The target is Elicitor-responsive protein 3 from Oryza sativa subsp. indica.

Target sequence: MVQGTLEVLLVGAKGLENTDYLCNMDPYAVLKCRSQEQKSSVASGKGSDPEWNETFMFSVTHNATELIIKLMDSDSGTDDDFVGEATISLEAIYTEGSIPPTVYNVVKEEEYRGEIKVGLTFTPEDDRDRGLSEEDIGGWKQSS

Starting minibinder sequence: NAKRAKARRLRNIIRRYRREMARLWREYRRSGYKKLYLYGWYPQLAQLAGILERSLRKLEREIAQ

Computed backbone of the complex, before any changes:
């Protein structure tokens, strides 16, 4: 089982839509990986095209299969609105180690709500636990 | 040996992405090109597959010397 640090670069988003409100969106992101959750700052002044350029670190094992990024619209007078979410599979990053900033769909109720740009880097932990394991490394299947 | 194992894993991931792309395209066509959200997922998978294919090609050259 692979252990290490997943570095998530949240660059920004584009074309975010929230049909419940017609003016000024103040988006922030909630990033979730298994039981870990972190929040971005609130992006002001960019409306539907926020820029964050923020980095988040998650401690992960190979059983963490996806990163979920929920986009919320901050509202000072009421509960924050859910804009949509992106789901990013982590199988490739565990193998590749680094994926440059890539565009992912933001979706709410099977409807496109914009896109988000995210970079990923996985740094394996140098760990002696592997000394107890078998050498069956190749041919790993993700499903099941 | 480690390089060959990585290449095998990359080939498997790329194959799954390409298969899903083909599935999405068929569903989009079957809908009469009306389910636009199916079409929206295709470019995302294509971009990721392309990144991995370039990495695999480089790795295969390293294995072959």
């Amino acid at each position: 089982m692979v252990q290490g640090t997943l570095e998530v670069l949240l660059v920004g988003a584009k074309g975010l839509e929230n049909t419940d409100y017609l003016c000024n969106m103040d988006p922030y992101a909630v990033l979730k990986c298994r039981s870990q959750e972190q929040k971005s700052s609130v992006a002001s002044g960019k409306g539907s095209d926020p820029e964050w350029n923020e980095t988040f670190m998650f401690s992960v094992t190979h059983n963490a299969t996806e990163l979920i990024i929920k986009l919320m619209d901050s509202d000072s007078g009421t509960d924050d609105d859910f804009v949509g979410e992106a789901t990013i599979s982590l199988e490739a990053i565990y193998t590749e180690g680094s994926i440059p900033p890539t565009v992912y769909n933001v979706v709410k109720e099977e409807e496109y709500r914009g896109e988000i740009k995210v970079g990923l880097t996985f740094t394996p932990e140098d760990d002696r636990d592997r000394g107890l394991s078998e050498e069956d490394i190749g041919g790993w299947k993700q499903s099941s | 040996n480690a390089k060959r194992a990585k290449a095998r894993r990359l080939r498997n991931i790329i194959r799954r992405y390409r298969r899903e792309m083909a599935r999405l395209w068929r569903e989009y066509r079957r809908s009469g090109y009306k389910k636009l959200y199916l079409y929206g997922w295709y470019p995302q998978l294509a971009q990721l597959a392309g990144i991995l294919e370039r990495s695999l090609r480089k790795l295969e050259r390293e294995i072959a010397q």

Every structure here, and every effect of a sequence change, is computed rather than measured.

## Trial 1: positions 41 and 48

We begin with two changes in the binder's second helix, W to Y at position 41 and L to I at position 48. W41 rests against the target's N105 and V107, and L48 against its Y104.

Together, the changes are expected to enhance affinity. Y41 keeps both partners, while I48 shifts to the target's I99 and T102. Nearby, binder Y37 gains contact with V107, and its backbone takes over from that of binder G40 in hydrogen bonding to N105. The helix may be settling into a better fit, though we can't credit either change alone. Both go into the template, our name for the best design so far, on which each trial builds.

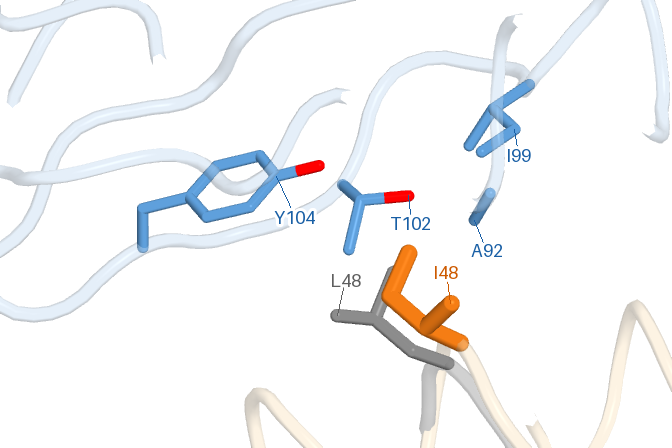
L to I at position 48, with the old side chain in gray, the new one in orange, and target residues A92, I99, T102 and Y104 in blue. The close-ups each come from a single predicted structure, whose polar contacts are dashed; the text follows the consensus of the predictions, so the two can differ.

## Trial 2: position 37

Next comes Y to M at position 37. Besides its backbone bond to N105, this tyrosine lies against the target's V107, E110 and E111.

The predicted effect is negative, so Y37 stays. Methionine still reaches V107 and E110, but loses E111 and the backbone bond. A flexible chain probably covers this patch less well than a broad ring.

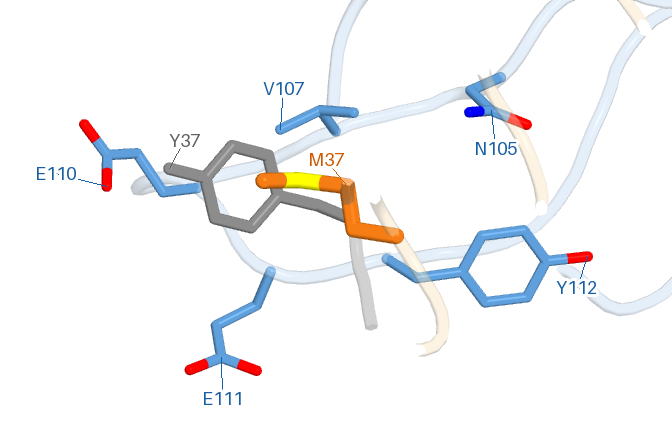
Y to M at position 37, with target residues N105, V107, E110, E111 and Y112.

## Trial 3: position 10

Over in the first helix, L10 sits against the target's T95. The change is L to Y at position 10.

This is expected to reduce affinity sharply, and we keep the leucine. The binder can no longer be placed reliably, so there are no new contacts to trust. Perhaps the space beside T95 is too tight for an aromatic ring.

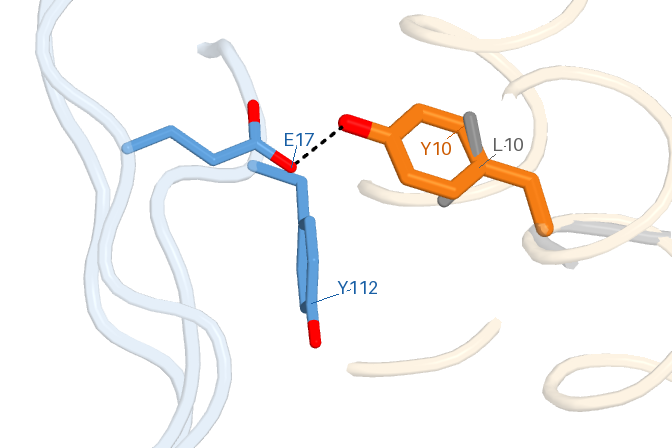
L to Y at position 10, with the old binder laid onto the new pose and target residues E17 and Y112 drawn.

## Trial 4: position 16

Now consider R to Y at position 16, also in the first helix. The arginine forms a salt bridge with the target's E91.

Predicted affinity is about unchanged, and the template keeps R16. Tyrosine only grazes E91, and a few contacts shift elsewhere, with the backbone bond to target N105 passing from binder Y37 back to G40. The salt bridge appears to be dispensable.

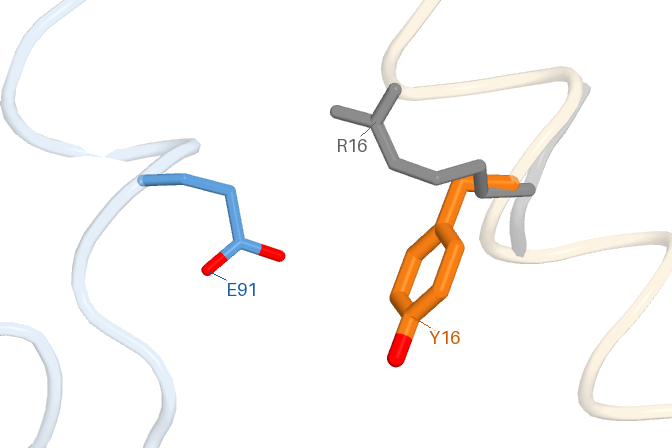
R to Y at position 16, beside target residue E91.

## Trial 5: positions 40 and 44

This trial pairs G to L at position 40 with Q to Y at position 44, both in the second helix. G40 just brushes the target's N105. Q44 lies against the target's Y104 and hydrogen bonds to the backbone of N105.

The predicted effect is strongly negative, and neither change is kept. No dependable binding arrangement emerges. Added bulk may crowd a place where the helix runs close to the target's strand, but either change could be responsible.

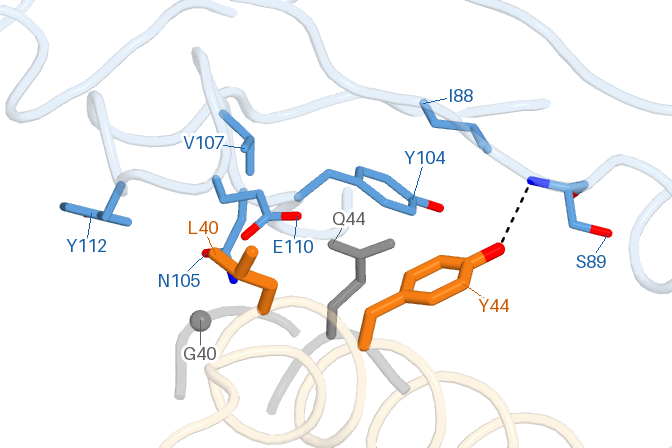
Q to Y at position 44 and G to L at position 40, with target residues including Y104, N105 and V107.

## Trial 6: position 37

We return to the tyrosine that touches the target's N105, V107, E110 and E111, with Y to L at position 37.

Leucine is expected to reduce affinity and is set aside. Like methionine, it holds only V107 and E110, and this time binder Y41 also loses its packing against N105 and V107. The two substitutions suggest that hydrophobicity alone is not enough here, and that tyrosine's shape or hydroxyl matters.

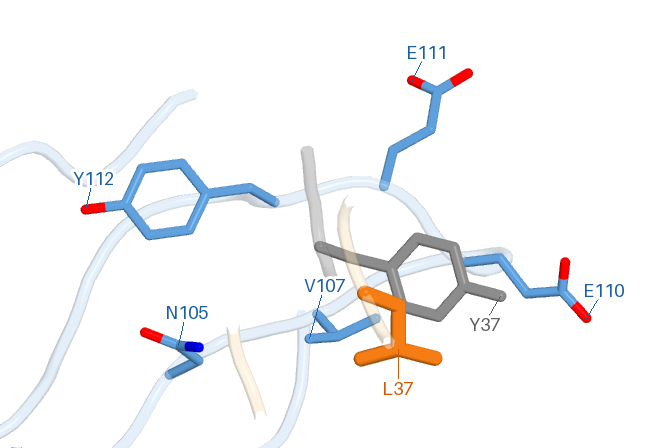
Y to L at position 37, with target residues N105, V107, E110, E111 and Y112.

## Trial 7: position 2

Here the change is A to E at position 2, at the start of the first helix. The alanine has no consistent contact with the target.

The predicted effect is positive, and E2 joins the template. Glutamate finds no consistent partner either, so the contacts don't explain the gain. One possibility is helix stability, since a negative charge generally suits the amino end of a helix.

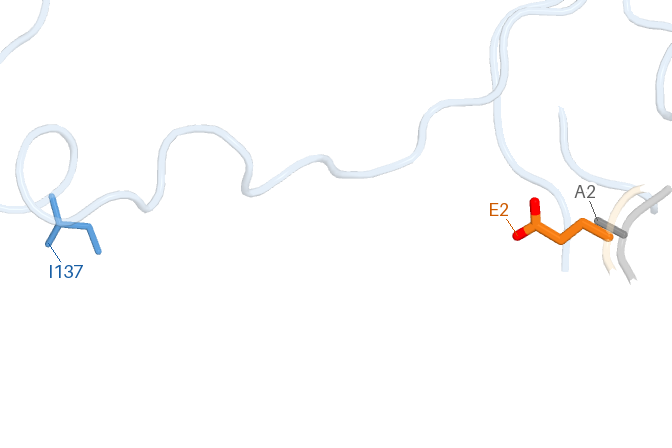
A to E at position 2, with target residue I137.

## Trial 8: position 13

In the first helix, I13 nestles against the target's E91 and T95. Changing I to L at position 13 keeps the size and moves the branch point.

That is expected to reduce affinity, so isoleucine remains. Leucine touches the same two residues, but things move elsewhere. Binder E2 and K35 gain salt bridges to target R130 and E110, while binder K6 loses T95 and Y37 loses its hold on N105 and V107. The altered shape may nudge the whole binder, at a cost the new salt bridges don't repay.

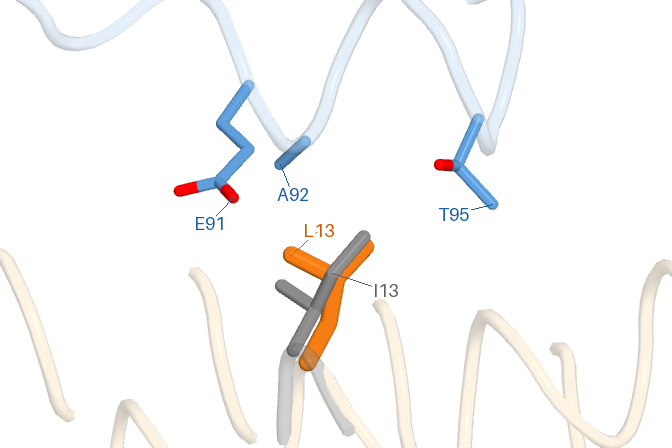
I to L at position 13, with target residues E91, A92 and T95.

## Trial 9: position 35

Next is a charge reversal in the binder's loop, K to E at position 35. The lysine makes only glancing contact with the target's E110.

We get a negative predicted effect, and K35 stays. Glutamate has no lasting target contact, and binder Y37 slips off V107. A plausible reason is repulsion from the target's acidic E110 and E111.

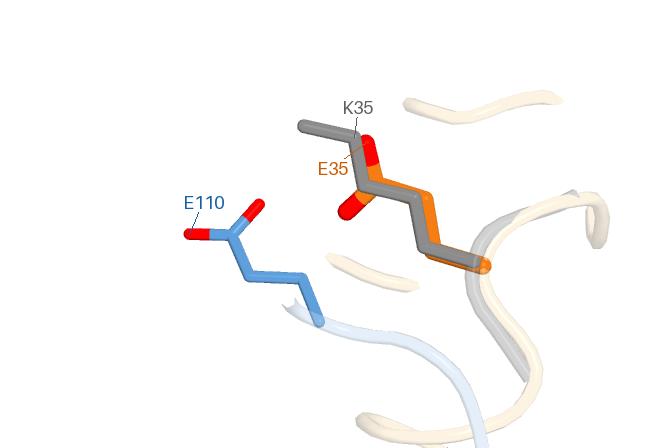
K to E at position 35, with target residue E110.

## Trial 10: position 51

Farther along the second helix, I51 leans on the target's P100. What happens with I to A at position 51?

Affinity is expected to fall steeply, and the change is dropped. The binder's position on the target becomes uncertain. Alanine is probably too short to reach the target here, leaving this part of the helix unsupported.

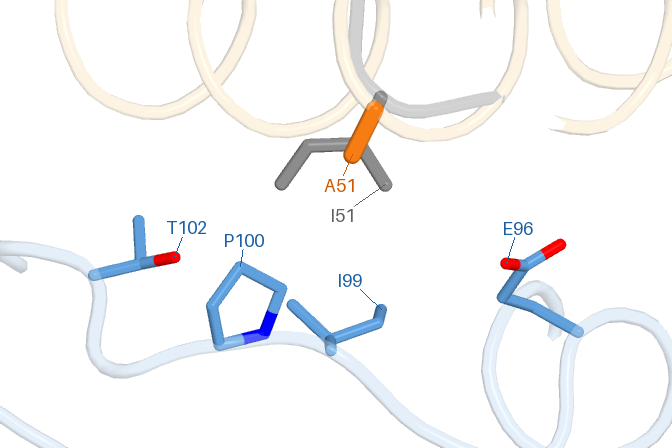
I to A at position 51, with target residues E96, I99, P100 and T102.

## Trial 11: position 17

Now take Y to W at position 17. This first-helix tyrosine only skims the target's S89 and A92.

The predicted effect is negative, so the template retains Y17. Yet tryptophan presses against S89 and hydrogen bonds to the target's E91, and further contacts appear elsewhere. Binder I13 does lose target T95, so the larger ring may disturb its neighbor, but the contacts give no clear explanation.

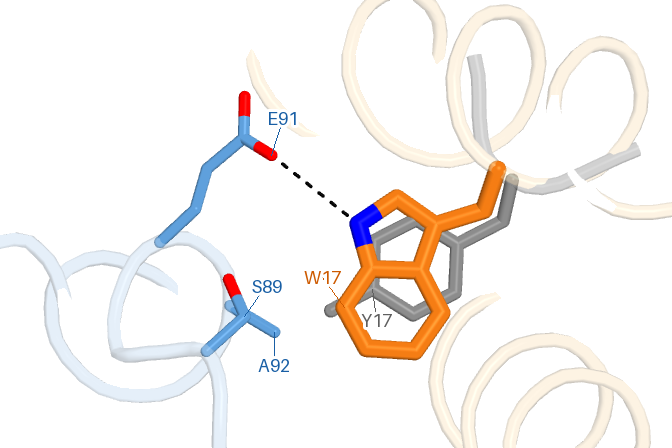
Y to W at position 17, with target residues S89, E91 and A92.

## Trial 12: position 44

With Q to M at position 44, we swap an amide for a nonpolar chain of similar length. Recall that Q44 touches the target's Y104 and hydrogen bonds to the backbone of N105.

This change is expected to reduce affinity greatly, and we stay with glutamine. Methionine preserves the Y104 contact but not the hydrogen bond, and binder Y37 also lets go of N105 and V107. The amide likely pins the helix to the target's strand in a way that packing alone cannot.

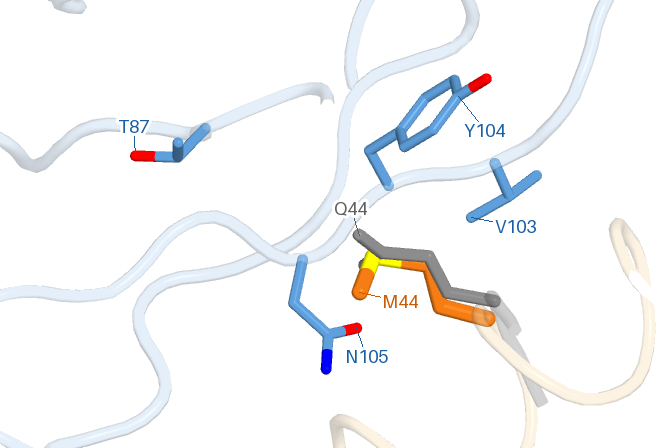
Q to M at position 44, with target residues T87, V103, Y104 and N105.

## Trial 13: position 51

We revisit the isoleucine that rests on the target's P100, now with I to Q at position 51.

The predicted effect is roughly neutral, and I51 remains in the template. Glutamine trades P100 for hydrogen bonds to the target's E96 and the backbone of S98. Set beside the alanine result, this suggests the position needs enough reach to engage the target, through either nonpolar or polar contacts.

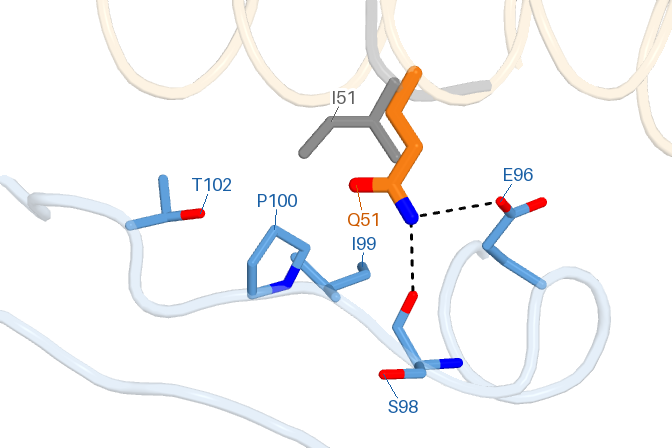
I to Q at position 51, with target residues including E96, S98 and P100.

## Trial 14: position 16

The change R to K at position 16 puts a different positive side chain where arginine pairs with the target's E91.

Expected affinity hardly moves, and R16 is retained. Lysine forms the same salt bridge. Since tyrosine does about as well without one, this position seems tolerant of quite different chemistry.

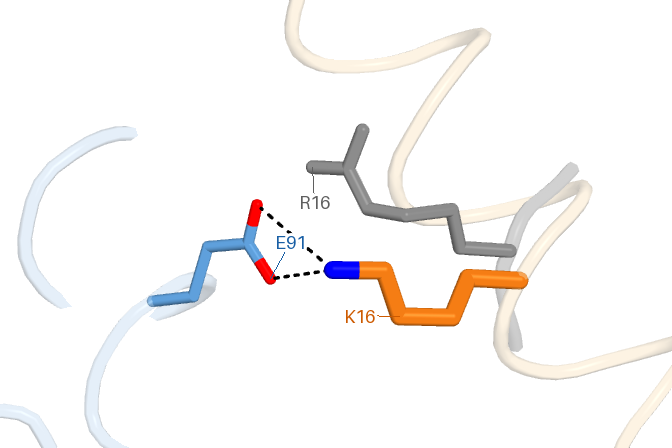
R to K at position 16, beside target residue E91.

## Trial 15: positions 17 and 43

Here we have one change in each helix, Y to D at position 17 and P to R at position 43. Y17 lightly touches the target's S89 and A92, while P43 has no regular partner.

The pair has a strongly negative predicted effect and is discarded. The modelled complex is too uncertain to read. Aspartate might be repelled by the target's E91, but this trial alone can't separate the two changes.

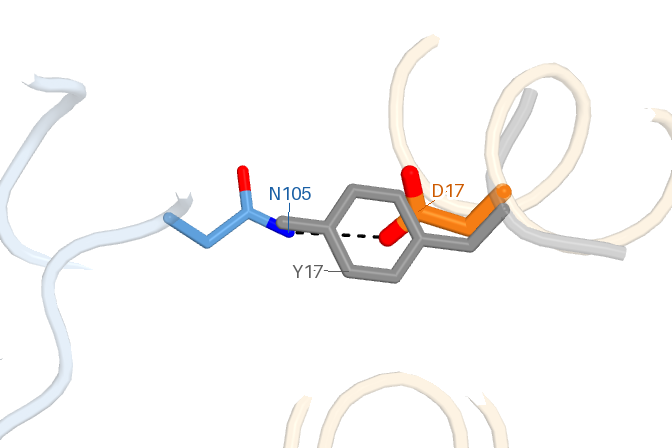
Y to D at position 17, with the old binder laid onto the new pose and target residue N105 drawn.

## Trial 16: positions 17 and 37

This trial combines Y to V at position 17 with Y to M at position 37. Y17 grazes the target's S89 and A92. Y37 contacts N105, V107, E110 and E111, and in this template also hydrogen bonds to E110.

A large reduction in affinity is expected, so both tyrosines stay. No trustworthy placement of the binder is found. M37 is already unfavorable alone in trial 2, and valine may add to the cost, though its share isn't isolated.

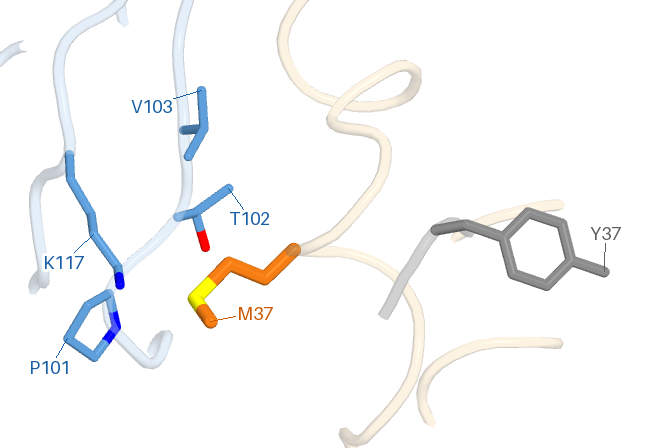
Y to M at position 37, with the old binder laid onto the new pose and target residues P101, T102, V103 and K117 drawn.

## Trial 17: positions 13 and 40

Next are I to W at position 13 and G to T at position 40. I13 sits against the target's E91 and T95, and G40 has a faint contact with its N105.

Together they are expected to reduce affinity severely, and the template is unchanged. The binder is left without a well-defined position. Both changes add bulk facing the target, so crowding at either site is a reasonable guess.

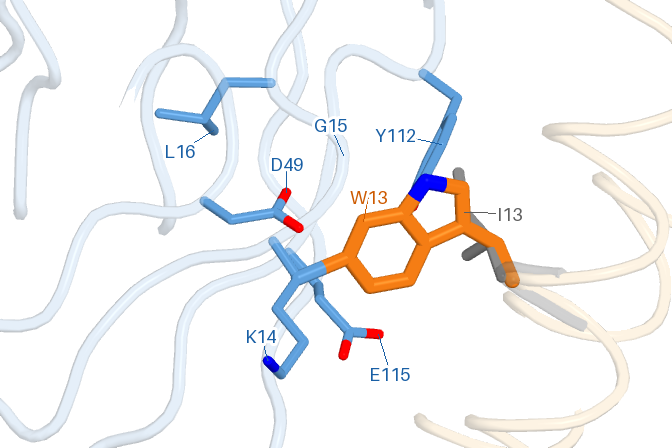
I to W at position 13, with the old binder laid onto the new pose and target residues including K14, D49, Y112 and E115 drawn.

## Trial 18: position 43

Now P to R at position 43 appears by itself. The proline, in the second helix, makes no sustained contact with the target.

The change is expected to enhance affinity, and R43 enters the template. Arginine forms a salt bridge with the target's E115, and neighboring binder Q44 gains a hydrogen bond to the backbone of target T87. The charge pair probably helps, and removing a proline may also relax the helix. In hindsight, this points to D17 as the likely problem in trial 15.

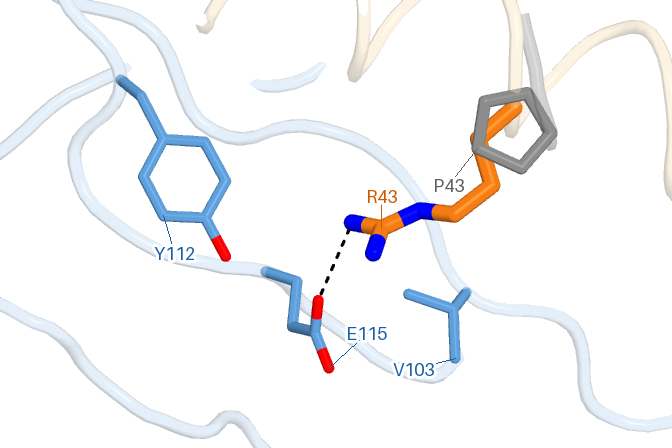
P to R at position 43, with target residues V103, Y112 and E115.

## Trial 19: position 41

Consider Y to V at position 41, where the ring lies across the target's N105 and V107.

The predicted effect is negative, and Y41 is kept. Valine scarcely reaches N105 and misses V107, while binder Q44 and Q47 lose their hydrogen bonds to the target backbone at T87 and V103. Tryptophan and tyrosine both span this patch, so valine is probably too small.

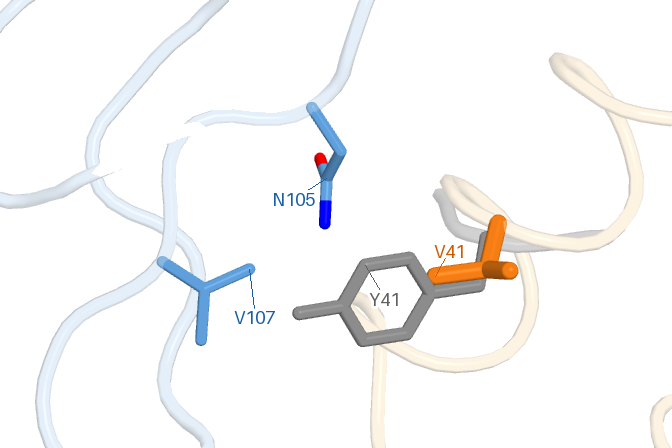
Y to V at position 41, with target residues N105 and V107.

## What the predictions favor

The best design overall comes from trial 18. It carries A to E at position 2, W to Y at position 41, P to R at position 43 and L to I at position 48, which together are expected to enhance affinity greatly over the start.

Final sequence: NEKRAKARRLRNIIRRYRREMARLWREYRRSGYKKLYLYGYYRQLAQIAGILERSLRKLEREIAQ

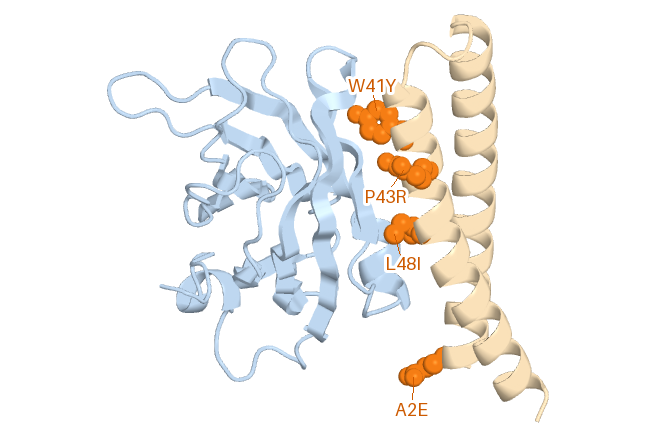
The whole final complex, with the target in pale blue, the binder in pale orange, and side chains that differ from the start as orange spheres.

So what does this target want from a binder? The predictions favor a second helix held along the target's strand from T102 to V107. Binder Q44 and Q47 offer amides to that strand's backbone, although only Q44 is tested by substitution. Tyrosines at binder positions 37 and 41 cover the target around N105 and V107, arginine at 43 reaches its E115, and isoleucine at 48 meets T102. Position 51 does best with a side chain long enough to reach the target, whether isoleucine or glutamine.

On the first helix, the predictions favor leucine at 10 and isoleucine at 13 against the target's T95, tyrosine at 17, and glutamate at 2, while position 16 is forgiving. They argue against losing the amide at 44, replacing the rings at 37 or 41 with aliphatic chains, shrinking 51 to alanine, or putting a negative charge at 35 near the target's E110. Larger side chains at 10 and 17 are also disfavored, as, on the weaker evidence of paired changes, is extra bulk at 13 and 40.